# Shaping a minibinder against ribosomal protein uS9

The target is bacterial small ribosomal subunit protein uS9.

Target sequence: MADTLHAVGRRKEAVCRVYLKPGSGKWEINGRTIGDYFPRPALVSSIQLPFSSTDNLGKWDVQANIDGGGSTGQAGALRLAIARALVKSDETYRRRLRELGLLTRDARAVERKKPGRPKARKRFQFSKR

Starting binder sequence: QSPAELIDELIEKTDKAKSAKEFWDFLRKNIEKFADKSIKTSFFVSILKEVLEGFKEEFKARQ

Structure prediction before any mutation:
């Protein structure tokens, strides 16, 4: 578990938890290989984009648990989770990944937030005027 | 529109387009966005290659 980087990504109803560690490019997604879990080649290519755009193909072992949504949503969730984990490994990746939109995910549930959000600062109500 | 969002739309369009013409018209309209300086040519070619392979498999399944 040392040197393991963890991140979460979401798209639509899909949620992906990913764990990256330095390795030889092995993939395990819900106990299956990436090609087995995502037989559609376009999805595999999309998922690998954070690695290819940062010159990291084949340098990380990936373990992921994905729940919910359909296969395109799950692929997007995994892609986002990988991008977030890569930024944790090296902050310099953030600019390139952001430029490609790999760190930004628009939830189709619009900007709706939980209504029970407690106030964060009871002492200052106008501290940022 | 970000490059990743355009890619996601391409993938969904491959799945939902009613005809190959509809897909290629969508791609043609959006090809300049892939030429954005932030996206390398090799990535663009890789996506087109994967999409074309998907159409070949779908065409075989329909025969």
């Amino acid at each position: 578990m040392a040197d393991t980087l963890h991140a979460v990504g979401r798209r639509k109803e899909a949620v992906c938890r990913v764990y990256l560690k330095p390795g030889s490019g092995k993939w395990e997604i819900n106990g299956r290989t990436i090609g087995d879990y995502f037989p559609r080649p376009a999805l595999v290519s999309s998922i690998q984009l954070p690695f290819s755009s940062t010159d990291n193909l084949g340098k990380w072992d990936v373990q992921a648990n994905i729940d919910g949504g359909g296969s395109t949503g799950q692929a997007g969730a995994l892609r986002l989770a990988i991008a977030r984990a890569l930024v944790k490994s090296d902050e310099t990746y953030r600019r390139r990944l952001r430029e490609l939109g790999l760190l930004t995910r628009d939830a189709r549930a619009v900007e709706r937030k939980k209504p029970g959000r407690p106030k964060a600062r009871k002492r200052f109500q106008f501290s940022k005027r | 529109q970000s490059p990743a969002e355009l890619i996601d739309e391409l993938i969904e369009k491959t799945d939902k387009a009613k005809s190959a013409k509809e897909f290629w018209d969508f791609l043609r309209k959006n090809i300049e966005k892939f030429a954005d300086k932030s996206i390398k040519t090799s990535f663009f070619v890789s996506i087109l290659k994967e999409v074309l392979e998907g159409f070949k498999e779908e065409f075989k399944a329909r025969q």

Every structure and effect described here is a prediction, and none rests on a binding measurement.

## Near the target's Ala42 and Arg11

The first design changes phenylalanine 55 to isoleucine in the binder's helix 3, and computed binding goes up sharply. Phe55 has no steady contact with the target, while Ile55 only grazes the target's Ala42, and the binder's Ile11 loses a backbone hydrogen bond to the target's Arg40. These contacts don't explain so large a gain. This design becomes the template, the base for further mutations.

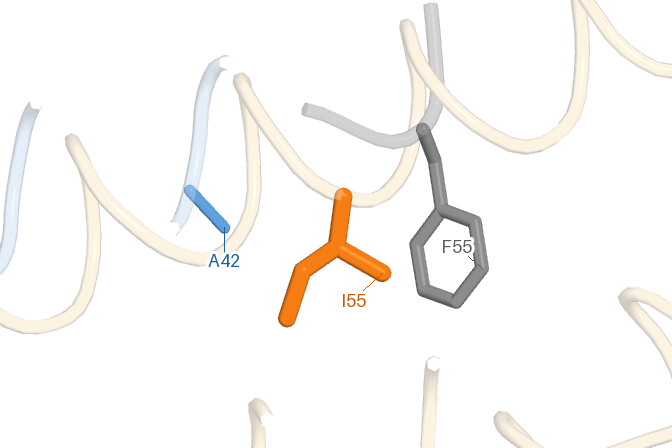
Phenylalanine 55 to isoleucine beside Ala42, with the old binder overlaid on the new pose: old side chain gray, new one orange, target residues blue. Here and below, any dashes link polar atoms that lie close in one sampled model; only those that persist from model to model count as bonds in the text.

With glutamate 12 to aspartate in helix 1, the binder is predicted to bind worse. Glu12 just reaches the target's Arg11, and the shorter Asp12 does not. Aspartate is also less comfortable in a helix, which may add to the cost. The template stays.

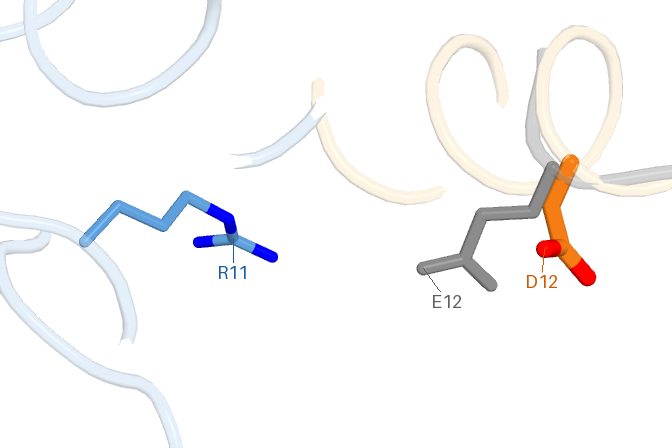
Glutamate 12 to aspartate, with the target's Arg11.

## The patch around the target's Ser52 and Leu100

The next design combines serine 2 to tryptophan, phenylalanine 43 to asparagine and isoleucine 55 to phenylalanine. It is expected to be a much weaker binder. Phe43, in helix 3, rests against the target's Ser52, Ser53, Arg96 and Leu100, of which Asn43 keeps only Leu100. Trp2 loses serine's light touch on the target's Leu100 and Gly101. Undoing the earlier gain at position 55 may contribute too, and all three mutations are dropped.

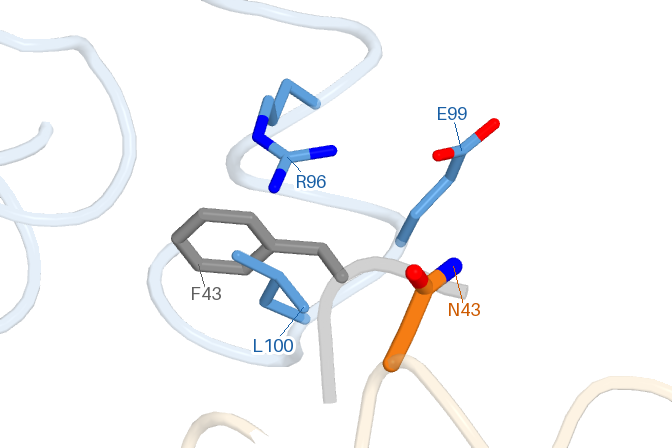
Phenylalanine 43 to asparagine near the target's Arg96, Glu99 and Leu100, with the old binder overlaid on the new pose.

Aspartate 8 to threonine, glutamate 12 to leucine, aspartate 15 to glutamate and phenylalanine 43 to methionine together send computed binding far down. Asp8 forms salt bridges with the target's Arg11 and Arg79, whereas neutral Thr8 only hydrogen-bonds to Arg79. Met43 retains just the target's Ser53. Leu12 and Glu15 both reach the target's Thr72, but apparently cannot make up the loss. None is kept.

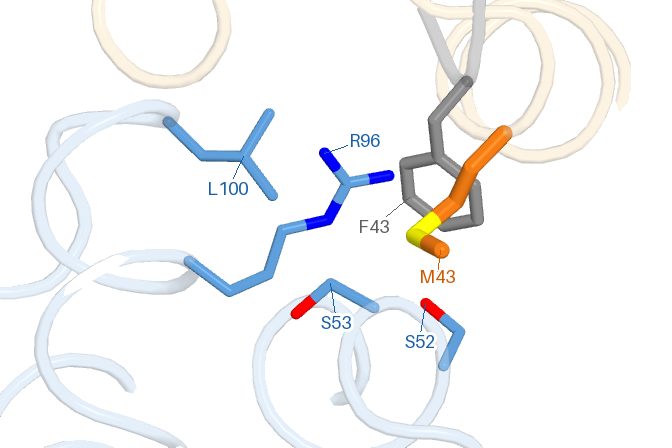
Phenylalanine 43 to methionine, with the target's Ser52, Ser53, Arg96 and Leu100.

A design carrying tryptophan 24 to lysine, phenylalanine 43 to valine and glutamate 53 to lysine is predicted to bind worse. Binder positions 24 and 53 have no steady target contact before or after, and Val43 merely brushes the target's Ser53. Lost packing could be responsible, but so could an effect of the lysines on the binder's fold or charge. The template is unchanged.

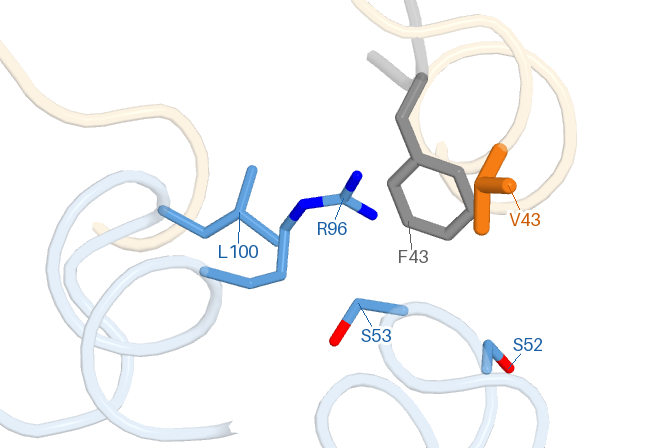
Phenylalanine 43 to valine, with the target's Ser52, Ser53, Arg96 and Leu100.

Phenylalanine 43 to aspartate, on its own, gives what is expected to be a weaker binder. Asp43 lies against the target's Leu49 and hydrogen-bonds to its Ser52. The pose shifts, and the binder's Glu50 and Glu58 lose packing against the target's Ser45 and Arg40, respectively. A charge beside a greasy leucine may be a poor fit, and the mutation is set aside.

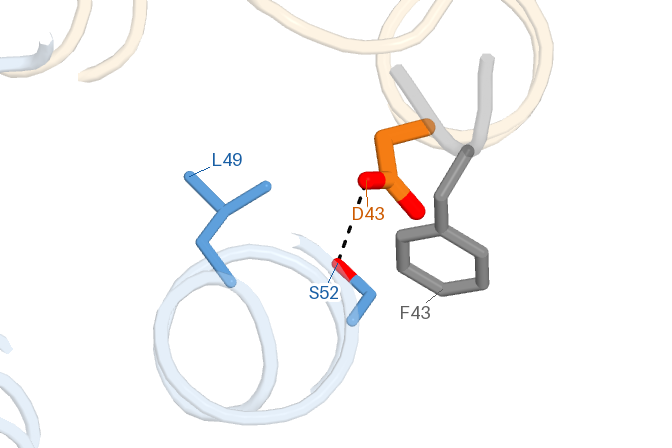
Phenylalanine 43 to aspartate by the target's Leu49 and Ser52, with the old binder overlaid on the new pose.

Changing threonine 41 to asparagine, in the loop before helix 3, raises computed binding. Either residue only skims the target's Leu100, but the binder's Phe43 now also meets the target's Leu49. Asparagine may suit the loop's shape and help seat the helix. This is the new template.

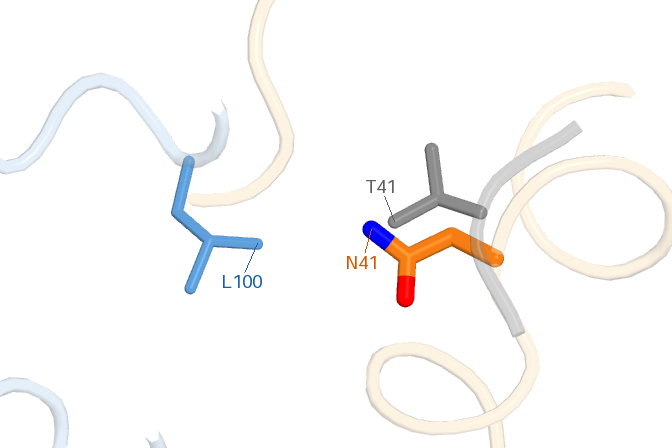
Threonine 41 to asparagine, with the target's Leu100.

Next come serine 42 to proline, phenylalanine 43 to glycine, glutamate 50 to leucine and alanine 61 to methionine. The result is predicted to bind better. Gly43 gives up the ring's broad contact and, like Pro42, only grazes the target's Leu100. Leu50 trades glutamate's side-chain hydrogen bond to the target's Ser45 for one involving the backbone, and nestles against its Leu49. Met61 reaches the target's Pro41, while the binder's Ile47 picks up the target's Leu100.

Hydrophobic packing along helix 3 plausibly compensates for the ring, though no single mutation can be credited. Phe43 is evidently dispensable in this setting, and all four mutations enter the template.

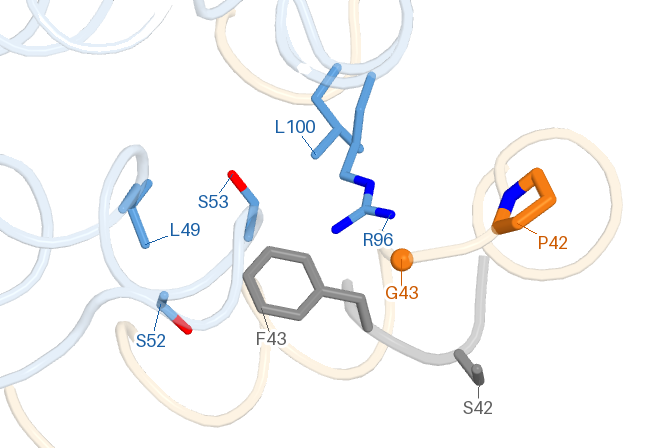
Phenylalanine 43 to glycine and serine 42 to proline, with the target's Leu49, Ser52, Ser53, Arg96 and Leu100.

## Helix 1 and the target's arginines

Computed binding goes down with aspartate 8 to alanine. Alanine cannot replace the salt bridge to the target's Arg79, and the neighboring contacts loosen: the binder's Ile11 lets go of the target's Arg40 and Ala42. The negative charge seems to anchor helix 1, so Asp8 stays.

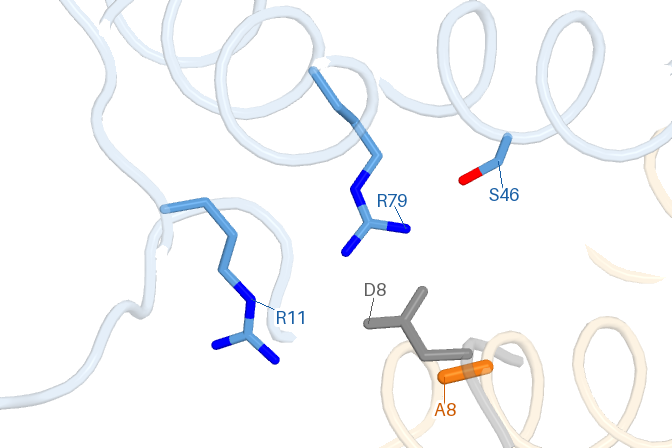
Aspartate 8 to alanine, with the target's Arg11, Ser46 and Arg79.

Serine 2 to asparagine, aspartate 15 to alanine and lysine 37 to methionine yield what is expected to be a stronger binder. Asn2 settles against the target's Gly101, which serine only brushes. Ala15 has less contact with the target's Arg40 than aspartate does, and position 37 has no steady target contact either way. A snugger N-terminus or alanine's liking for helices could be the reason. All three are carried forward.

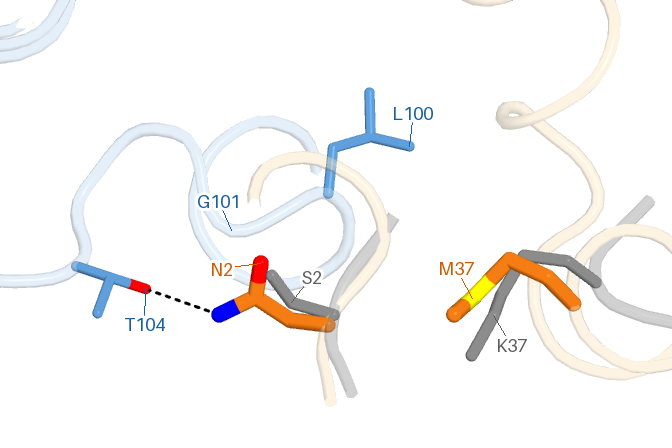
Serine 2 to asparagine and lysine 37 to methionine, with the target's Leu100, Gly101 and Thr104.

With isoleucine 11 to arginine, alanine 15 to leucine, phenylalanine 44 to arginine and leucine 50 to isoleucine, the binder is predicted to bind far worse. No reliable binding arrangement emerges, so the new contacts are unknown. In the template, Ile11 sits against the target's Ala42 and makes a backbone hydrogen bond to its Arg40. A long, positive side chain in this arginine-rich area is one suspect among the four mutations, all of which are discarded.

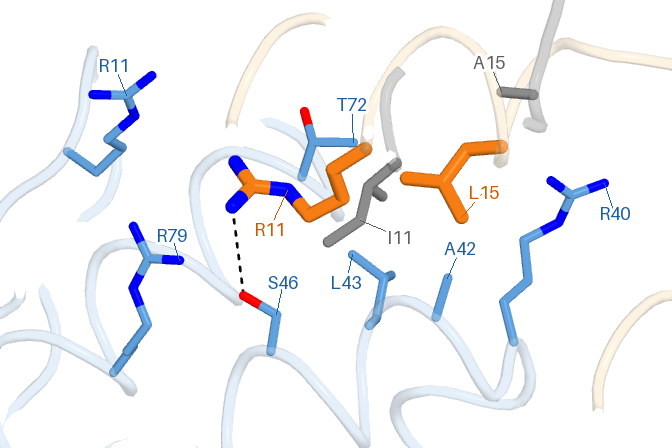
Isoleucine 11 to arginine and alanine 15 to leucine, with target residues including Arg11, Arg40, Ala42 and Arg79.

## Around the target's Pro41 and Ser45

Glutamate 57 to aspartate, in helix 3, leaves computed binding about the same. Both side chains lean on the target's Pro41, so the extra length appears unimportant. The template keeps Glu57.

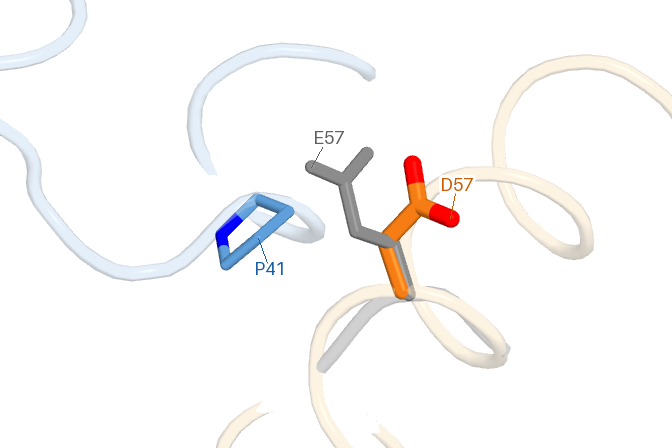
Glutamate 57 to aspartate, with the target's Pro41.

Alanine 4 to lysine, isoleucine 47 to valine and glutamate 58 to asparagine produce a design expected to be far weaker. It cannot be placed on the target with confidence, so only the old contacts offer clues. Ala4 tucks against the target's Gly101 and bonds backbone to backbone with its Leu100, where lysine may be too bulky. Ile47 spans the target's Leu49 and Leu100. Glu58 forms a salt bridge with the target's Arg40 and a hydrogen bond to the backbone of its Ala42. Any of these could matter, and the template stands.

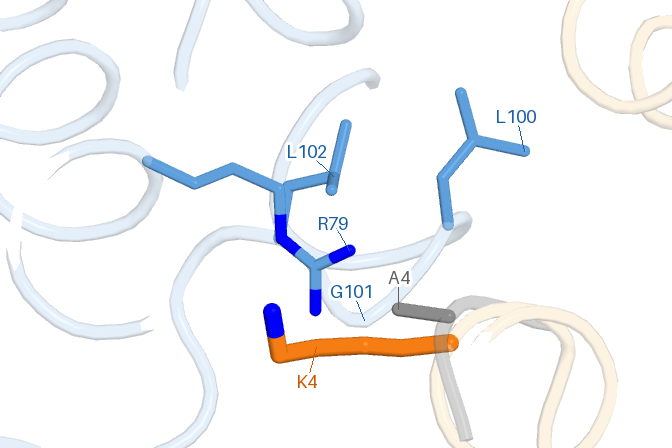
Alanine 4 to lysine, overlaid on the template's pose, with the target's Arg79, Leu100, Gly101 and Leu102.

Computed binding falls steeply when alanine 15 to phenylalanine, leucine 50 to glutamine and glutamate 58 to isoleucine are combined. Phe15 lies against the target's Arg40, but Ile58 has no charge to pair with that arginine and loses steady contact altogether. Gln50 hydrogen-bonds to the target's Ser45 and meets its Pro41 and Ala42 in place of Gln48 and Leu49. The lost salt bridge and leucine packing probably outweigh the additions, and nothing is kept.

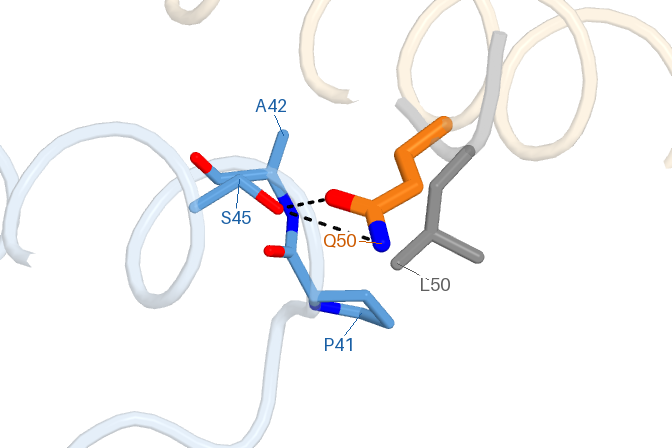
Leucine 50 to glutamine near the target's Pro41, Ala42 and Ser45, with the old binder overlaid on the new pose.

Back in helix 1, isoleucine 11 to asparagine is predicted to bind worse. Asn11 preserves isoleucine's contacts and even adds a hydrogen bond to the backbone of the target's Ala42, although the binder's Leu50 slips off the target's Leu49. A polar group sheds water on entering an interface, and the new bond may not repay that cost. Ile11 stays.

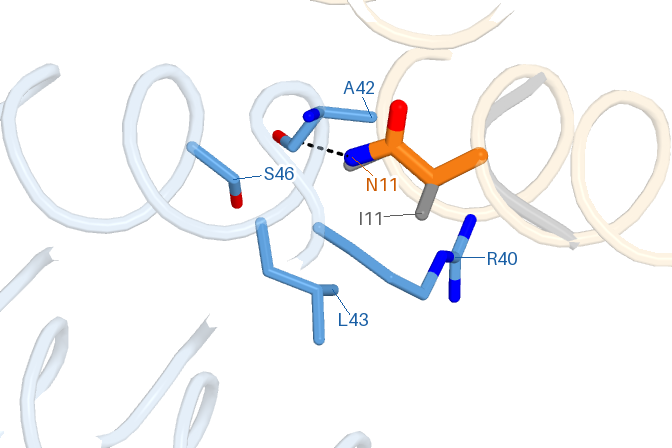
Isoleucine 11 to asparagine, with the target's Arg40, Ala42, Leu43 and Ser46.

Leucine 50 to valine, glycine 54 to lysine and glutamate 58 to alanine make for a much weaker predicted binder. Val50 scarcely reaches the target's Ser45, and Ala58 has no steady contact. Lys54 presses on the target's Pro41, where glycine sits lightly against Pro41, Ala42 and Ser45. The binder's Val51, Glu57 and Met61 also lose their packing, suggesting that helix 3 no longer lies flush. The template is retained.

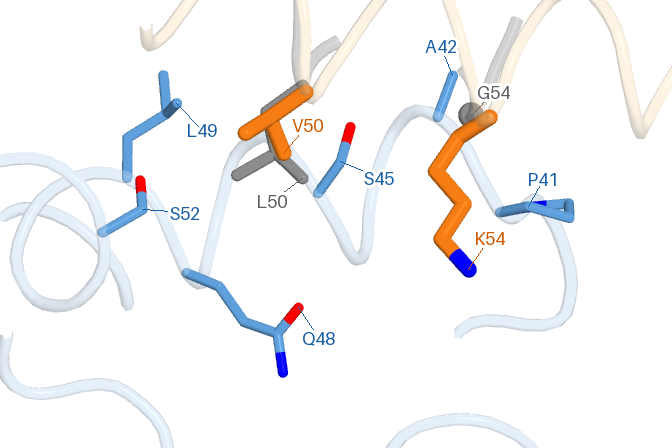
Leucine 50 to valine and glycine 54 to lysine, with target residues including Pro41, Ala42, Ser45 and Leu49.

Glutamate 58 to proline, alone, brings computed binding far down. Pro58 holds none of glutamate's contacts with the target's Arg40, Pro41 and Ala42. The binder's Leu50 and Val51 also leave the target's Leu49. Proline both removes the charge and tends to disrupt helices, so either effect could be at work. Glu58 is kept.

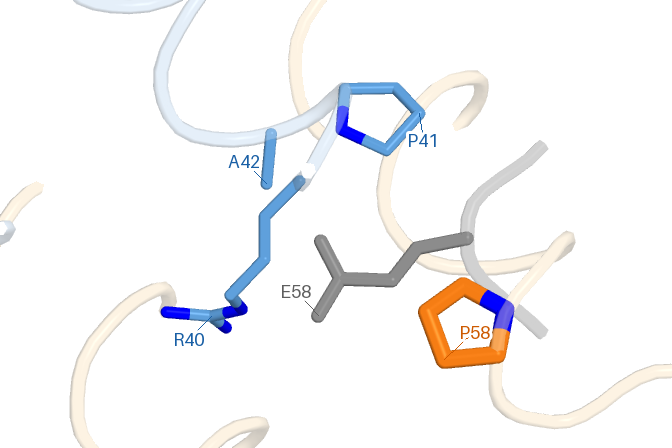
Glutamate 58 to proline, with the target's Arg40, Pro41 and Ala42.

## The whole interface

The best design overall is the template completed by Asn2, Ala15 and Met37, which also carries Asn41, Pro42, Gly43, Leu50, Ile55 and Met61. It is predicted to bind far better than the starting binder, with a confidently modelled interface.

Final binder sequence: QNPAELIDELIEKTAKAKSAKEFWDFLRKNIEKFADMSIKNPGFVSILKLVLEGIKEEFKMRQ

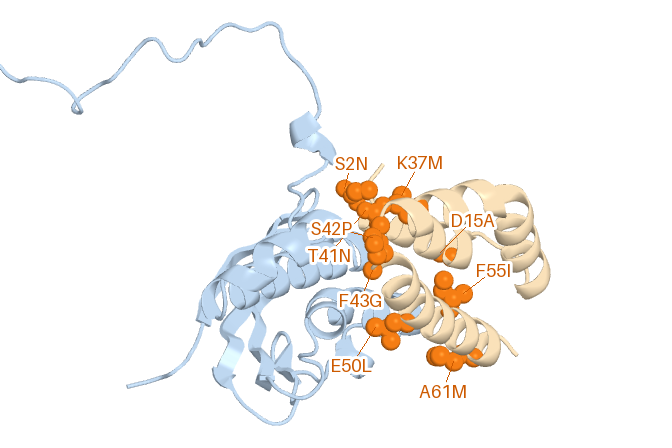
The final complex, with the target pale blue, the binder pale orange and side chains that differ from the start as orange spheres.

## What uS9 wants from a binder

The predictions favor acidic side chains facing the target's arginines: the binder's Asp8 against Arg11 and Arg79, and its Glu58 against Arg40. Every design replacing either is predicted to bind worse.

They also favor hydrophobic packing. The binder's Ile11 covers the target's Ala42, its Ile47, Leu50 and Val51 gather around the target's Leu49, and its Met61 meets the target's Pro41. Pro3 and a small Ala4 fit the binder's N-terminus against the target's Leu100 and Gly101. Apart from Ile11, support for these positions comes from contacts or combined mutations. Isoleucine at binder position 55 and asparagine at 41 each raise computed binding despite little direct contact.

The predictions argue against asparagine at binder position 11, aspartate at 12 or 43, and proline at 58. Long, positive side chains at 4, 11 and 54 look risky too, though each appears only alongside other mutations.